The target was methionine--tRNA ligase, possibly a single domain of it: MPEEASYKDFKKLDIRIGTIKICEKVEGSDKLYRLKVDCGEDELRQILSSLVDYYSAEELVGKVIPVIVNLKPAKIFGEMSYGMLLAAEIDDKCVLLTTDKPIENGAKIT

The starting binder was a 113-residue nanobody: QVQLQESGGGLVQAGGSLRLSCAASGNTDSIYSMGWYRQAPGKEREFVAAIAWANMIMYADSVKGRFTISRDNAKNTVYLQMNSLKPEDTAVYYCASNEGEYWGQGTQVTVSS

A model of the two together, with the target as the first chain:
Amino acid sequence: MPEEASYKDFKKLDIRIGTIKICEKVEGSDKLYRLKVDCGEDELRQILSSLVDYYSAEELVGKVIPVIVNLKPAKIFGEMSYGMLLAAEIDDKCVLLTTDKPIENGAKIT
Amino acid sequence: QVQLQESGGGLVQAGGSLRLSCAASGNTDSIYSMGWYRQAPGKEREFVAAIAWANMIMYADSVKGRFTISRDNAKNTVYLQMNSLKPEDTAVYYCASNEGEYWGQGTQVTVSS
């Protein structure tokens, strides 16, 4: 069994609502998009994500999604990623989460 | 500190297959990617394949379609399945975490014609 998380562990994550503004395939990869996401910040947040098999770029632009914004930045295949999208996976399905009703970019998830 | 231990290298004829393993130990919570690099005598170390969080995968063009990287998170281990091996794949193969933050000692792969 994985170790149980405390409420303090959960609160370490800063999860915000963002809107995908730009979606481009990463050159040299069959699987990765480079996303620019409006999380209510002064500049768009660059995030790498493996969604090519599940979504077209057109489907992704404009999509409102939860973003973990306080992960340590990671250099992935030579490009910096400043967060992570949340998705549900089962078998060969990967589905993004979204908001039930409209809410502003930058809204905190608790 | 992270320690990486490669295994599975050896001598194989052209057209053959090998499977490399890299087991990570130590502060494995810090690892967001693991991958393989290789260095042939007299050449610079070059990227081969890597797998990062959320199964983000990349291969060098020279190995696409022949090599497959995979991961067993429960064992903190990544694998490189190398099929259709060629003499030019001969090299020491190094496991690396986080694109070079930590390195294994390397395992020799020799492909004879």

The site centred on the target's Ala74, Ile76 and Phe77, where a strand runs into a loop. From the binder's CDR2, Trp53 lay against target Leu71, Ala74, Ile76 and Met84, while Met56 lay among target Leu32, Leu48, Ser49, Ser50, Ile76 and Phe77. Tyr32 in CDR1 touched target Ala74, and Glu99 in CDR3 hydrogen-bonded to the target backbone at Phe77 and Gly78.

Every structure and binding outcome here came from computation rather than experiment. Residues are numbered sequentially along each chain, not by an antibody scheme. Each mutant was made from, and compared with, the best binder so far, called the working design.

## Mutant 1: positions 53 and 56

Trp53Val/Met56Phe had a negative predicted effect. The mutant could not be placed reliably on the target, so its contacts are unknown. Valine may have covered too little of tryptophan's hydrophobic patch, or rigid phenylalanine may have fitted poorly where methionine could bend.

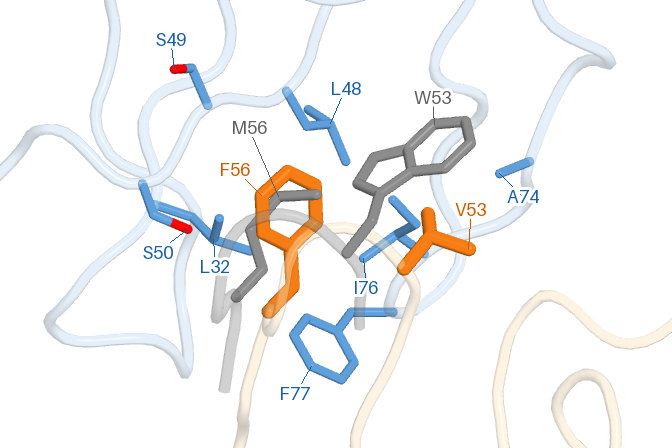
Met56Phe and Trp53Val near target Leu32, Leu48, Ala74 and Ile76, with old side chains gray, new ones orange and target residues blue. Each close-up shows one of several predicted models, with close polar atoms joined by dashes; the description keeps to bonds found in a majority of the models.

## Mutant 2: positions 53, 55 and 58

The predicted effect of Trp53Met/Asn55Thr/Met58Trp was negative, and no dependable complex emerged. Binder Asn55 had only grazed target Ser50, whereas Met58 had rested on target Ser29 and Phe77. Removing a broad ring at 53 or crowding one into 58 could each have been responsible.

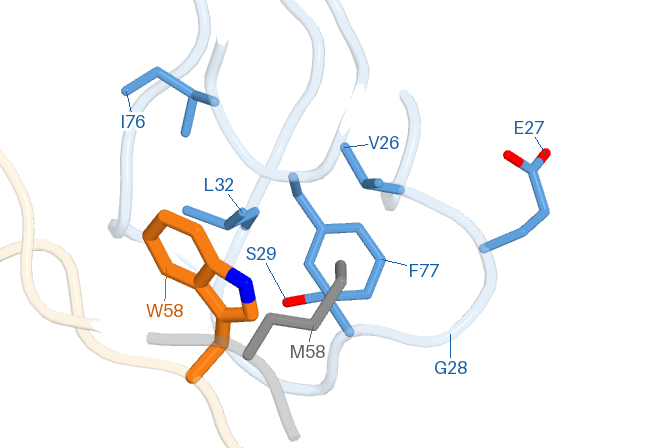
Met58Trp beside target Ser29, Leu32, Ile76 and Phe77.

## Mutant 3: positions 32 and 99

For Tyr32Ser/Glu99Phe, the predicted effect was strongly negative, with the binding arrangement unresolved. Phenylalanine's side chain cannot accept the hydrogen bonds that glutamate took from the target backbone, and serine offers target Ala74 much less surface than tyrosine.

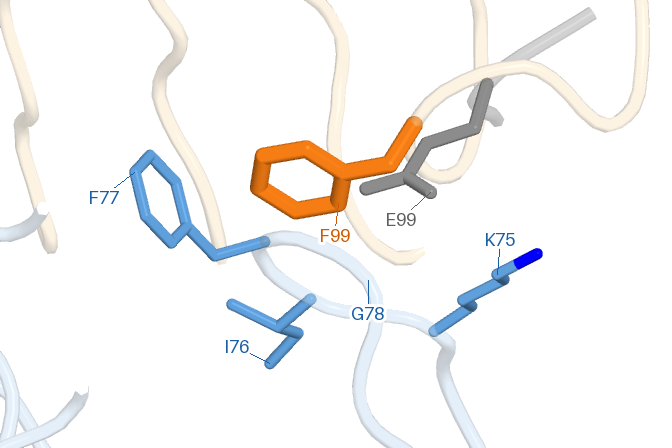
Glu99Phe beside target Lys75, Ile76, Phe77 and Gly78.

## Mutant 4: positions 56 and 99

Met56Leu/Glu99Asp gave a negative predicted effect. Both changes were conservative, yet the binder lost its well-defined placement. Branched leucine may have fitted less well near target Leu32 and Leu48, but this mutant could not separate that from shortening the acid at 99.

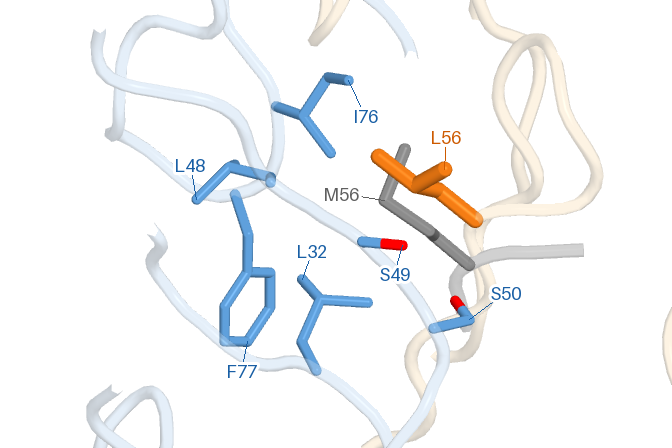
Met56Leu among target Leu32, Leu48, Ile76 and Phe77.

## Mutant 5: positions 32, 56 and 99

Tyr32His/Met56Tyr/Glu99Trp was strongly negative in its predicted effect and yielded no trustworthy structure. Bulky rings replaced both the flexible methionine and the acid that had held the target backbone at Phe77 and Gly78. Crowding and lost hydrogen bonds were both plausible causes.

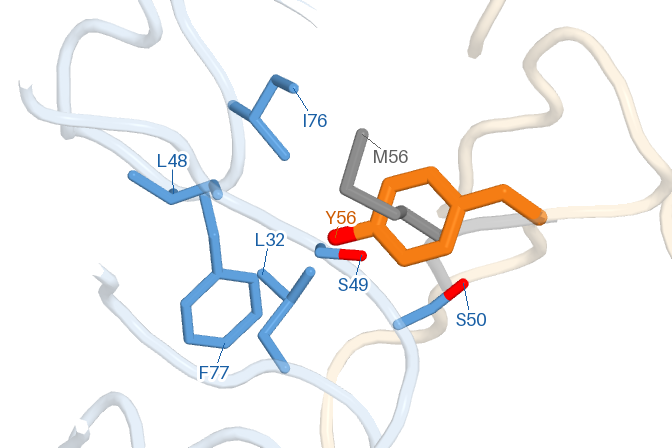
Met56Tyr among target Leu32, Leu48, Ser50 and Phe77.

## Mutant 6: positions 52 and 57

The predicted effect of Ala52Val/Ile57Leu was about neutral, and the changes were not kept. Binder Val52 touched target Ile76 as alanine had, while residue 57 brushed target Lys31 instead of Phe77. Binder Tyr32 gained a hydrogen bond to the target's Lys75 backbone, but some packing against target Ser29, Leu48 and Phe77 disappeared, perhaps cancelling the gain.

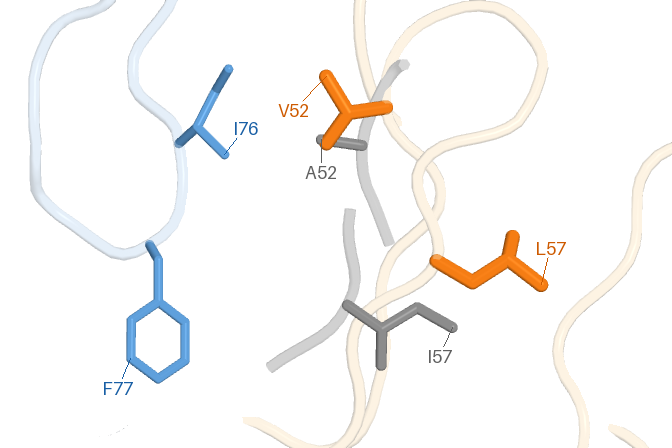
Ala52Val and Ile57Leu with target Ile76 and Phe77.

## Mutant 7: positions 32 and 57

Tyr32Leu/Ile57Thr produced a negative predicted effect and an uncertain placement. Binder Tyr32 had leaned on target Ala74, and Ile57 had scarcely reached target Phe77. These modest contacts did not explain the result.

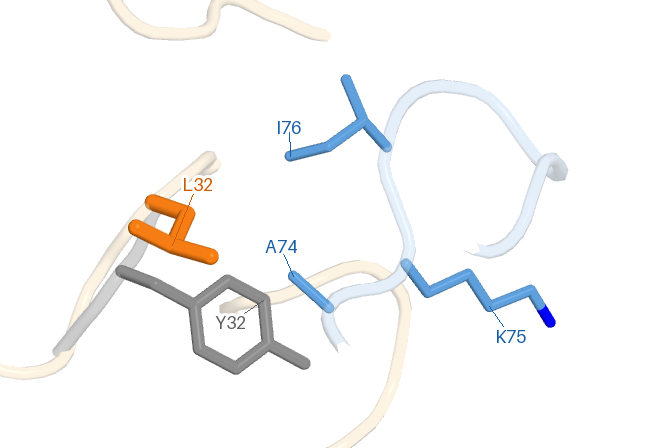
Tyr32Leu near target Ala74, Lys75 and Ile76.

## Mutant 8: positions 32, 50 and 99

With Tyr32Met/Ala50Val/Glu99Lys, the predicted effect was strongly negative, and no convincing complex formed. Lysine replaced a hydrogen-bond acceptor with a positively charged donor, probably a poor partner for the target's backbone NH groups. Valine at 50 also added bulk where alanine had met target Phe77.

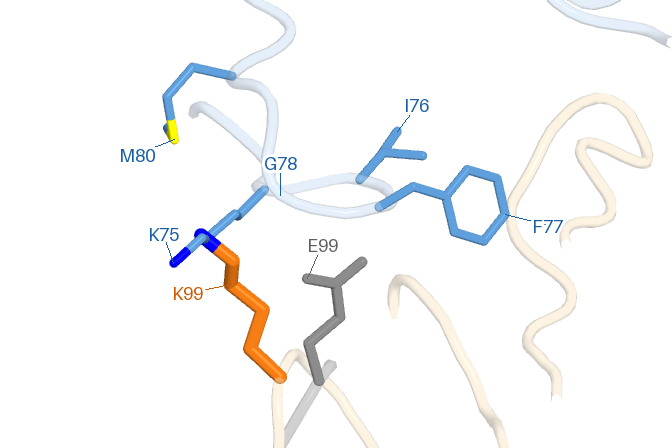
Glu99Lys, overlaid on the earlier design's pose, near target Lys75, Phe77 and Gly78.

## Mutant 9: positions 53 and 59

Trp53Pro/Tyr59Phe had a negative predicted effect, leaving the binder's position in doubt. Binder Tyr59 had made no lasting contact, so suspicion fell on proline, which restricts the backbone and cannot span target Leu71, Ala74 and Met84 as tryptophan did.

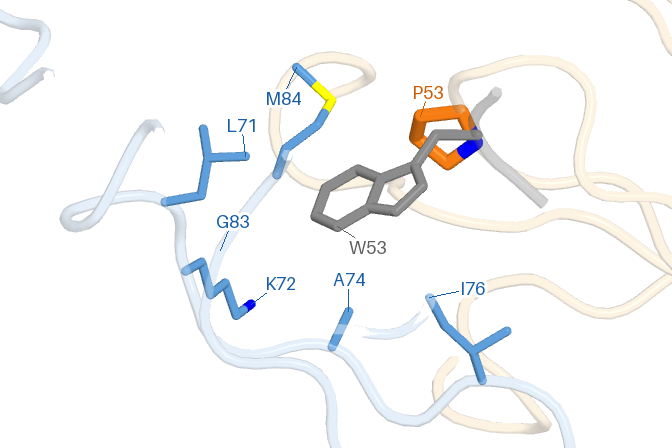
Trp53Pro facing target Leu71, Ala74, Ile76 and Met84.

## Mutant 10: positions 55, 58 and 59

The predicted effect of Asn55Arg/Met58Ala/Tyr59Arg was positive, and this became the working design. Where asparagine had only skimmed target Ser50, binder Arg55 hydrogen-bonded to it through its backbone and formed a salt bridge with target Glu89. Binder Ala58 lay on target Ile76 and Phe77. At the previously idle position 59, arginine made a salt bridge and a backbone-to-backbone hydrogen bond with target Asp30, although it also approached the like charge of target Lys31.

The whole binder shifted. Its framework residues Phe47 and Asp61 reached target Phe77 and Gly28, respectively, while its Trp53 no longer made steady contact. Charge pairing and a smaller residue at 58 may have encouraged this new seating, but no change was isolated.

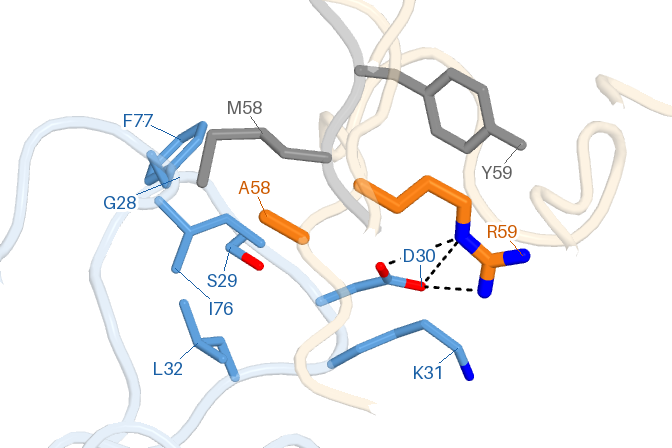
Met58Ala and Tyr59Arg with target Asp30, Lys31, Ile76 and Phe77.

## Mutant 11: positions 32 and 53

Tyr32Thr/Trp53Tyr had a positive predicted effect, and both changes were carried forward. Unlike the disengaged tryptophan, binder Tyr53 settled on target Leu71, Ala74 and Met84 and hydrogen-bonded to the backbone of Lys72 and Ala74. A ring tipped with a hydroxyl seemed to suit this hydrophobic patch with its polar rim. Binder Thr32 still touched target Ala74, and its smaller size may have helped binder Asp29 and Ser33 form their new hydrogen bonds to target Lys72 and Lys75.

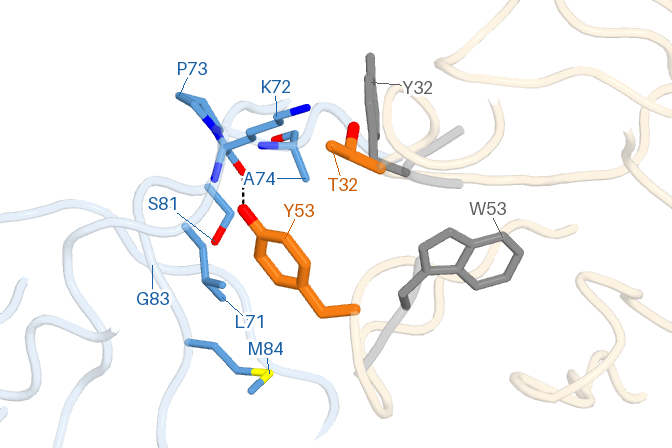
Trp53Tyr and Tyr32Thr near target Leu71, Lys72, Ala74 and Met84.

## Mutant 12: position 99

Glu99Asp alone gave a positive predicted effect and was kept. Aspartate preserved glutamate's packing on target Lys75 and Ile76 and its hydrogen bonds to the Phe77 and Gly78 backbone. Farther away, binder Arg59 and Asp61 gained hydrogen bonds to target Ser29 and Gly28, so the shorter acid may have let the binder sit more favorably. This pointed toward Met56Leu as the problem in mutant 4, though the background differed.

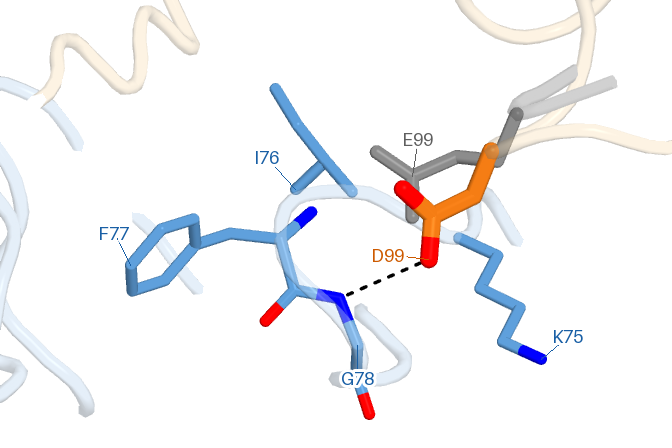
Glu99Asp beside target Lys75, Ile76, Phe77 and Gly78.

## Mutant 13: positions 29, 53 and 58

For Asp29Tyr/Tyr53Asn/Ala58Gly, the predicted effect was strongly negative, without a reliable placement. Asparagine lacks the ring that had covered target Leu71 and Met84, and glycine lacks the methyl that had met target Ile76 and Phe77. Binder Asp29 had reached target Lys72 through its backbone, making that change harder to interpret.

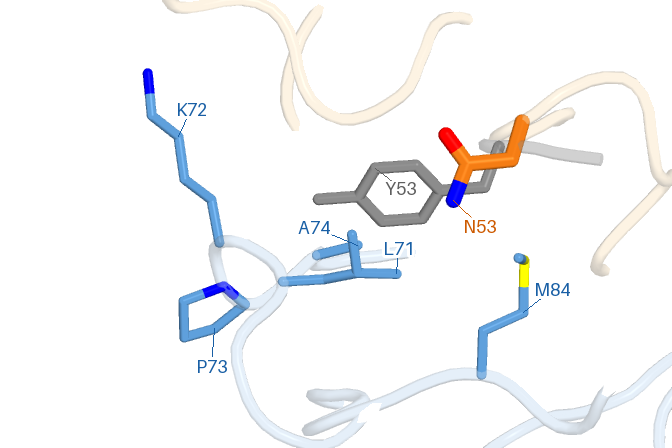
Tyr53Asn, superimposed on the earlier design's pose, near target Leu71, Ala74 and Met84.

## Mutant 14: positions 28 and 55

Thr28Ile/Arg55Ser was positive in its predicted effect and became the working design. Binder residue 28 made no consistent contact before or after. Ser55 kept the backbone hydrogen bond to target Ser50 and replaced the salt bridge to target Glu89 with a hydrogen bond. Nearby, binder Tyr53 bonded to the target's Ser81 backbone, Ala54 met target Met84, and Met56 regained target Leu32. The salt bridge was evidently dispensable, perhaps because a small residue let CDR2 fit more closely.

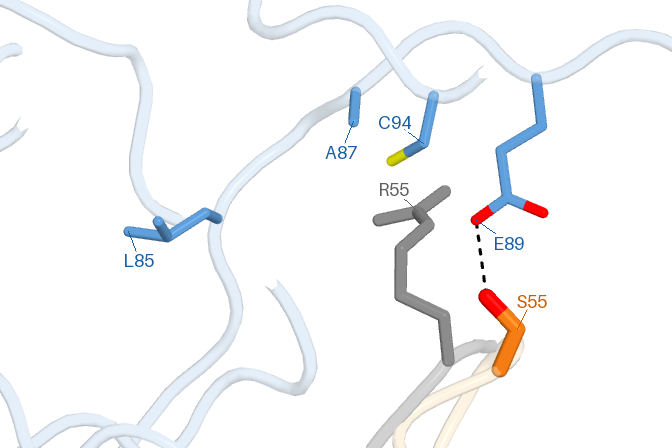
Arg55Ser with target Leu85, Ala87, Glu89 and Cys94.

## Mutant 15: positions 53, 58 and 99

Tyr53His/Ala58Pro/Asp99Leu had a strongly negative predicted effect, and the complex could not be modelled with confidence. Histidine probably fell short of the target backbone groups that tyrosine had reached, and leucine's side chain could not hydrogen-bond to target Gly78. Proline may also have distorted the binder beside target Leu32 and Ile76.

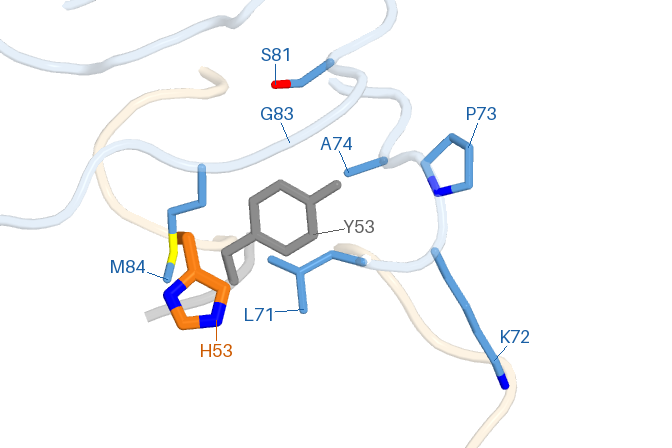
Tyr53His, laid over the earlier design's pose, near target Lys72, Ala74, Ser81 and Met84.

## Mutant 16: position 59

The predicted effect of Arg59His was negative. Histidine still touched and hydrogen-bonded to target Asp30, but the salt bridge was gone, as was the bond to target Ser29. Binder Ile57, Ala58 and Asp61 also lost contacts. Since histidine is mostly uncharged, this single change suggested that pairing a positive charge with target Asp30 was worth any repulsion from target Lys31.

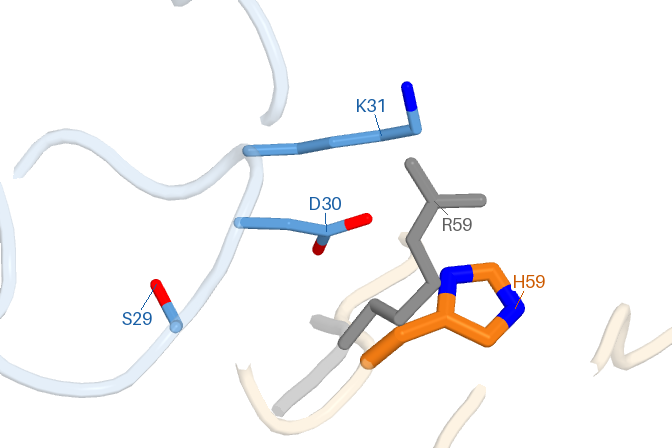
Arg59His beside target Ser29, Asp30 and Lys31.

## Mutant 17: positions 57 and 99

Ile57Leu/Asp99Gly produced a strongly negative predicted effect. Binder Leu57 retained isoleucine's contacts with target Lys31 and Ser50. Gly99, however, only brushed target Lys75, giving up the packing on Ile76 and the hydrogen bond to Gly78. Binder Tyr53 also lost its bond to target Ser81, and Ala54 left target Met84. The missing acid was the likelier cause, especially as Ile57Leu had been tolerated in mutant 6.

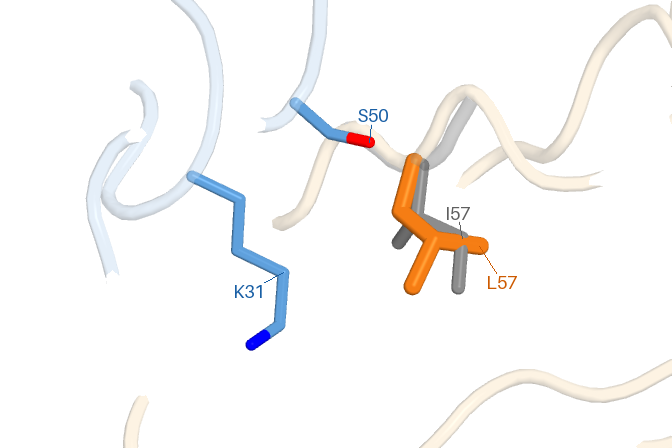
Ile57Leu with target Lys31 and Ser50.

## Mutant 18: positions 33, 53 and 59

With Ser33Glu/Tyr53Trp/Arg59Tyr, the predicted effect was strongly negative, and no clear binding arrangement remained. Glutamate may have been too large where serine had bonded to the target's Lys75 backbone. The other changes restored starting residues, removing the hydroxyl at 53 and the charge facing target Asp30.

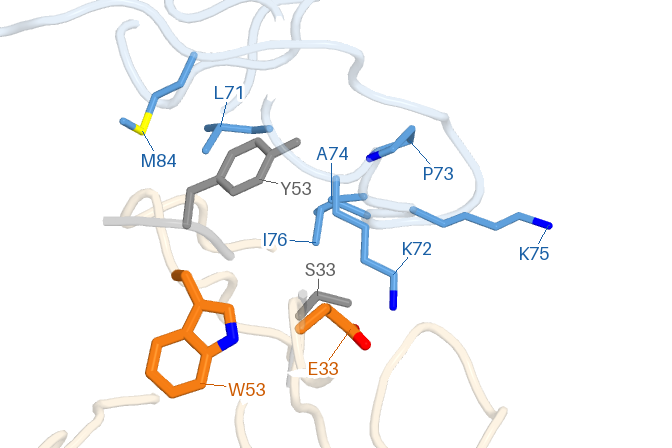
Tyr53Trp and Ser33Glu near target Leu71, Ala74, Lys75 and Met84.

## Mutant 19: positions 53 and 99

Tyr53Gln/Asp99Gln gave a strongly negative predicted effect, with no dependable structure to inspect. Glutamine can form hydrogen bonds, but it supplies neither a ring for target Leu71 and Met84 nor a negative charge for the backbone at target Gly78. Polarity alone was apparently insufficient at one or both positions.

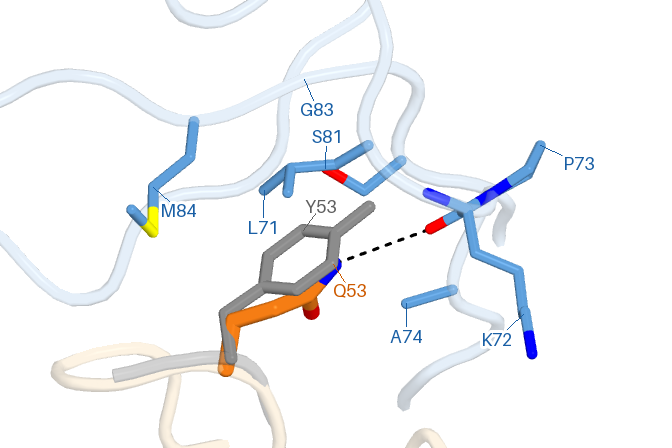
Tyr53Gln facing target Leu71, Ala74, Ser81 and Met84.

## The resulting design

The best design overall was mutant 14: QVQLQESGGGLVQAGGSLRLSCAASGNIDSITSMGWYRQAPGKEREFVAAIAYASMIARADSVKGRFTISRDNAKNTVYLQMNSLKPEDTAVYYCASNDGEYWGQGTQVTVSS

It carried Thr28Ile/Tyr32Thr/Trp53Tyr/Asn55Ser/Met58Ala/Tyr59Arg/Glu99Asp. Relative to the start, the combined predicted effect was strongly positive, and the interface was modelled with confidence.

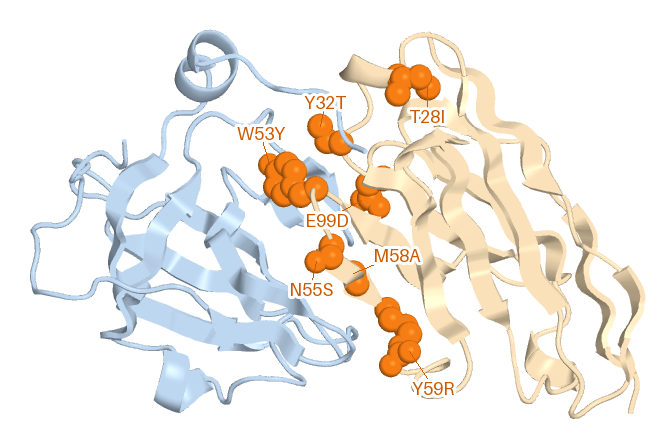
The whole final complex, with the target pale blue, the binder pale orange and side chains that differ from the start as orange spheres.

## What this target wants

The predictions favored an interface carried mainly by CDR2 and supported by position 99 in CDR3. At binder 53 they favored tyrosine, which covered target Leu71, Ala74 and Met84 while bonding to nearby backbone. At 59 they favored arginine, paired with target Asp30, and at 99 a short acid facing the backbone around target Gly78. Only the preferences for Arg59 over histidine and Asp99 over glutamate were tested by single changes.

Around these positions, the favored binder kept flexible Met56 against target Leu32, Leu48 and Ile76. It used compact residues elsewhere: Thr32 and Ser33 along target Ala74 and Lys75, Ser55 toward target Glu89, and Ala58 against target Leu32 and Ile76. Framework Phe47 and Asp61 extended the contact to target Phe77 and Gly28.

The predictions argued against removing the acid at 99, the positive charge at 59 or the tyrosine at 53, and against rings or branching at 56. Most of those warnings came from combined changes, so they are less certain for any one residue.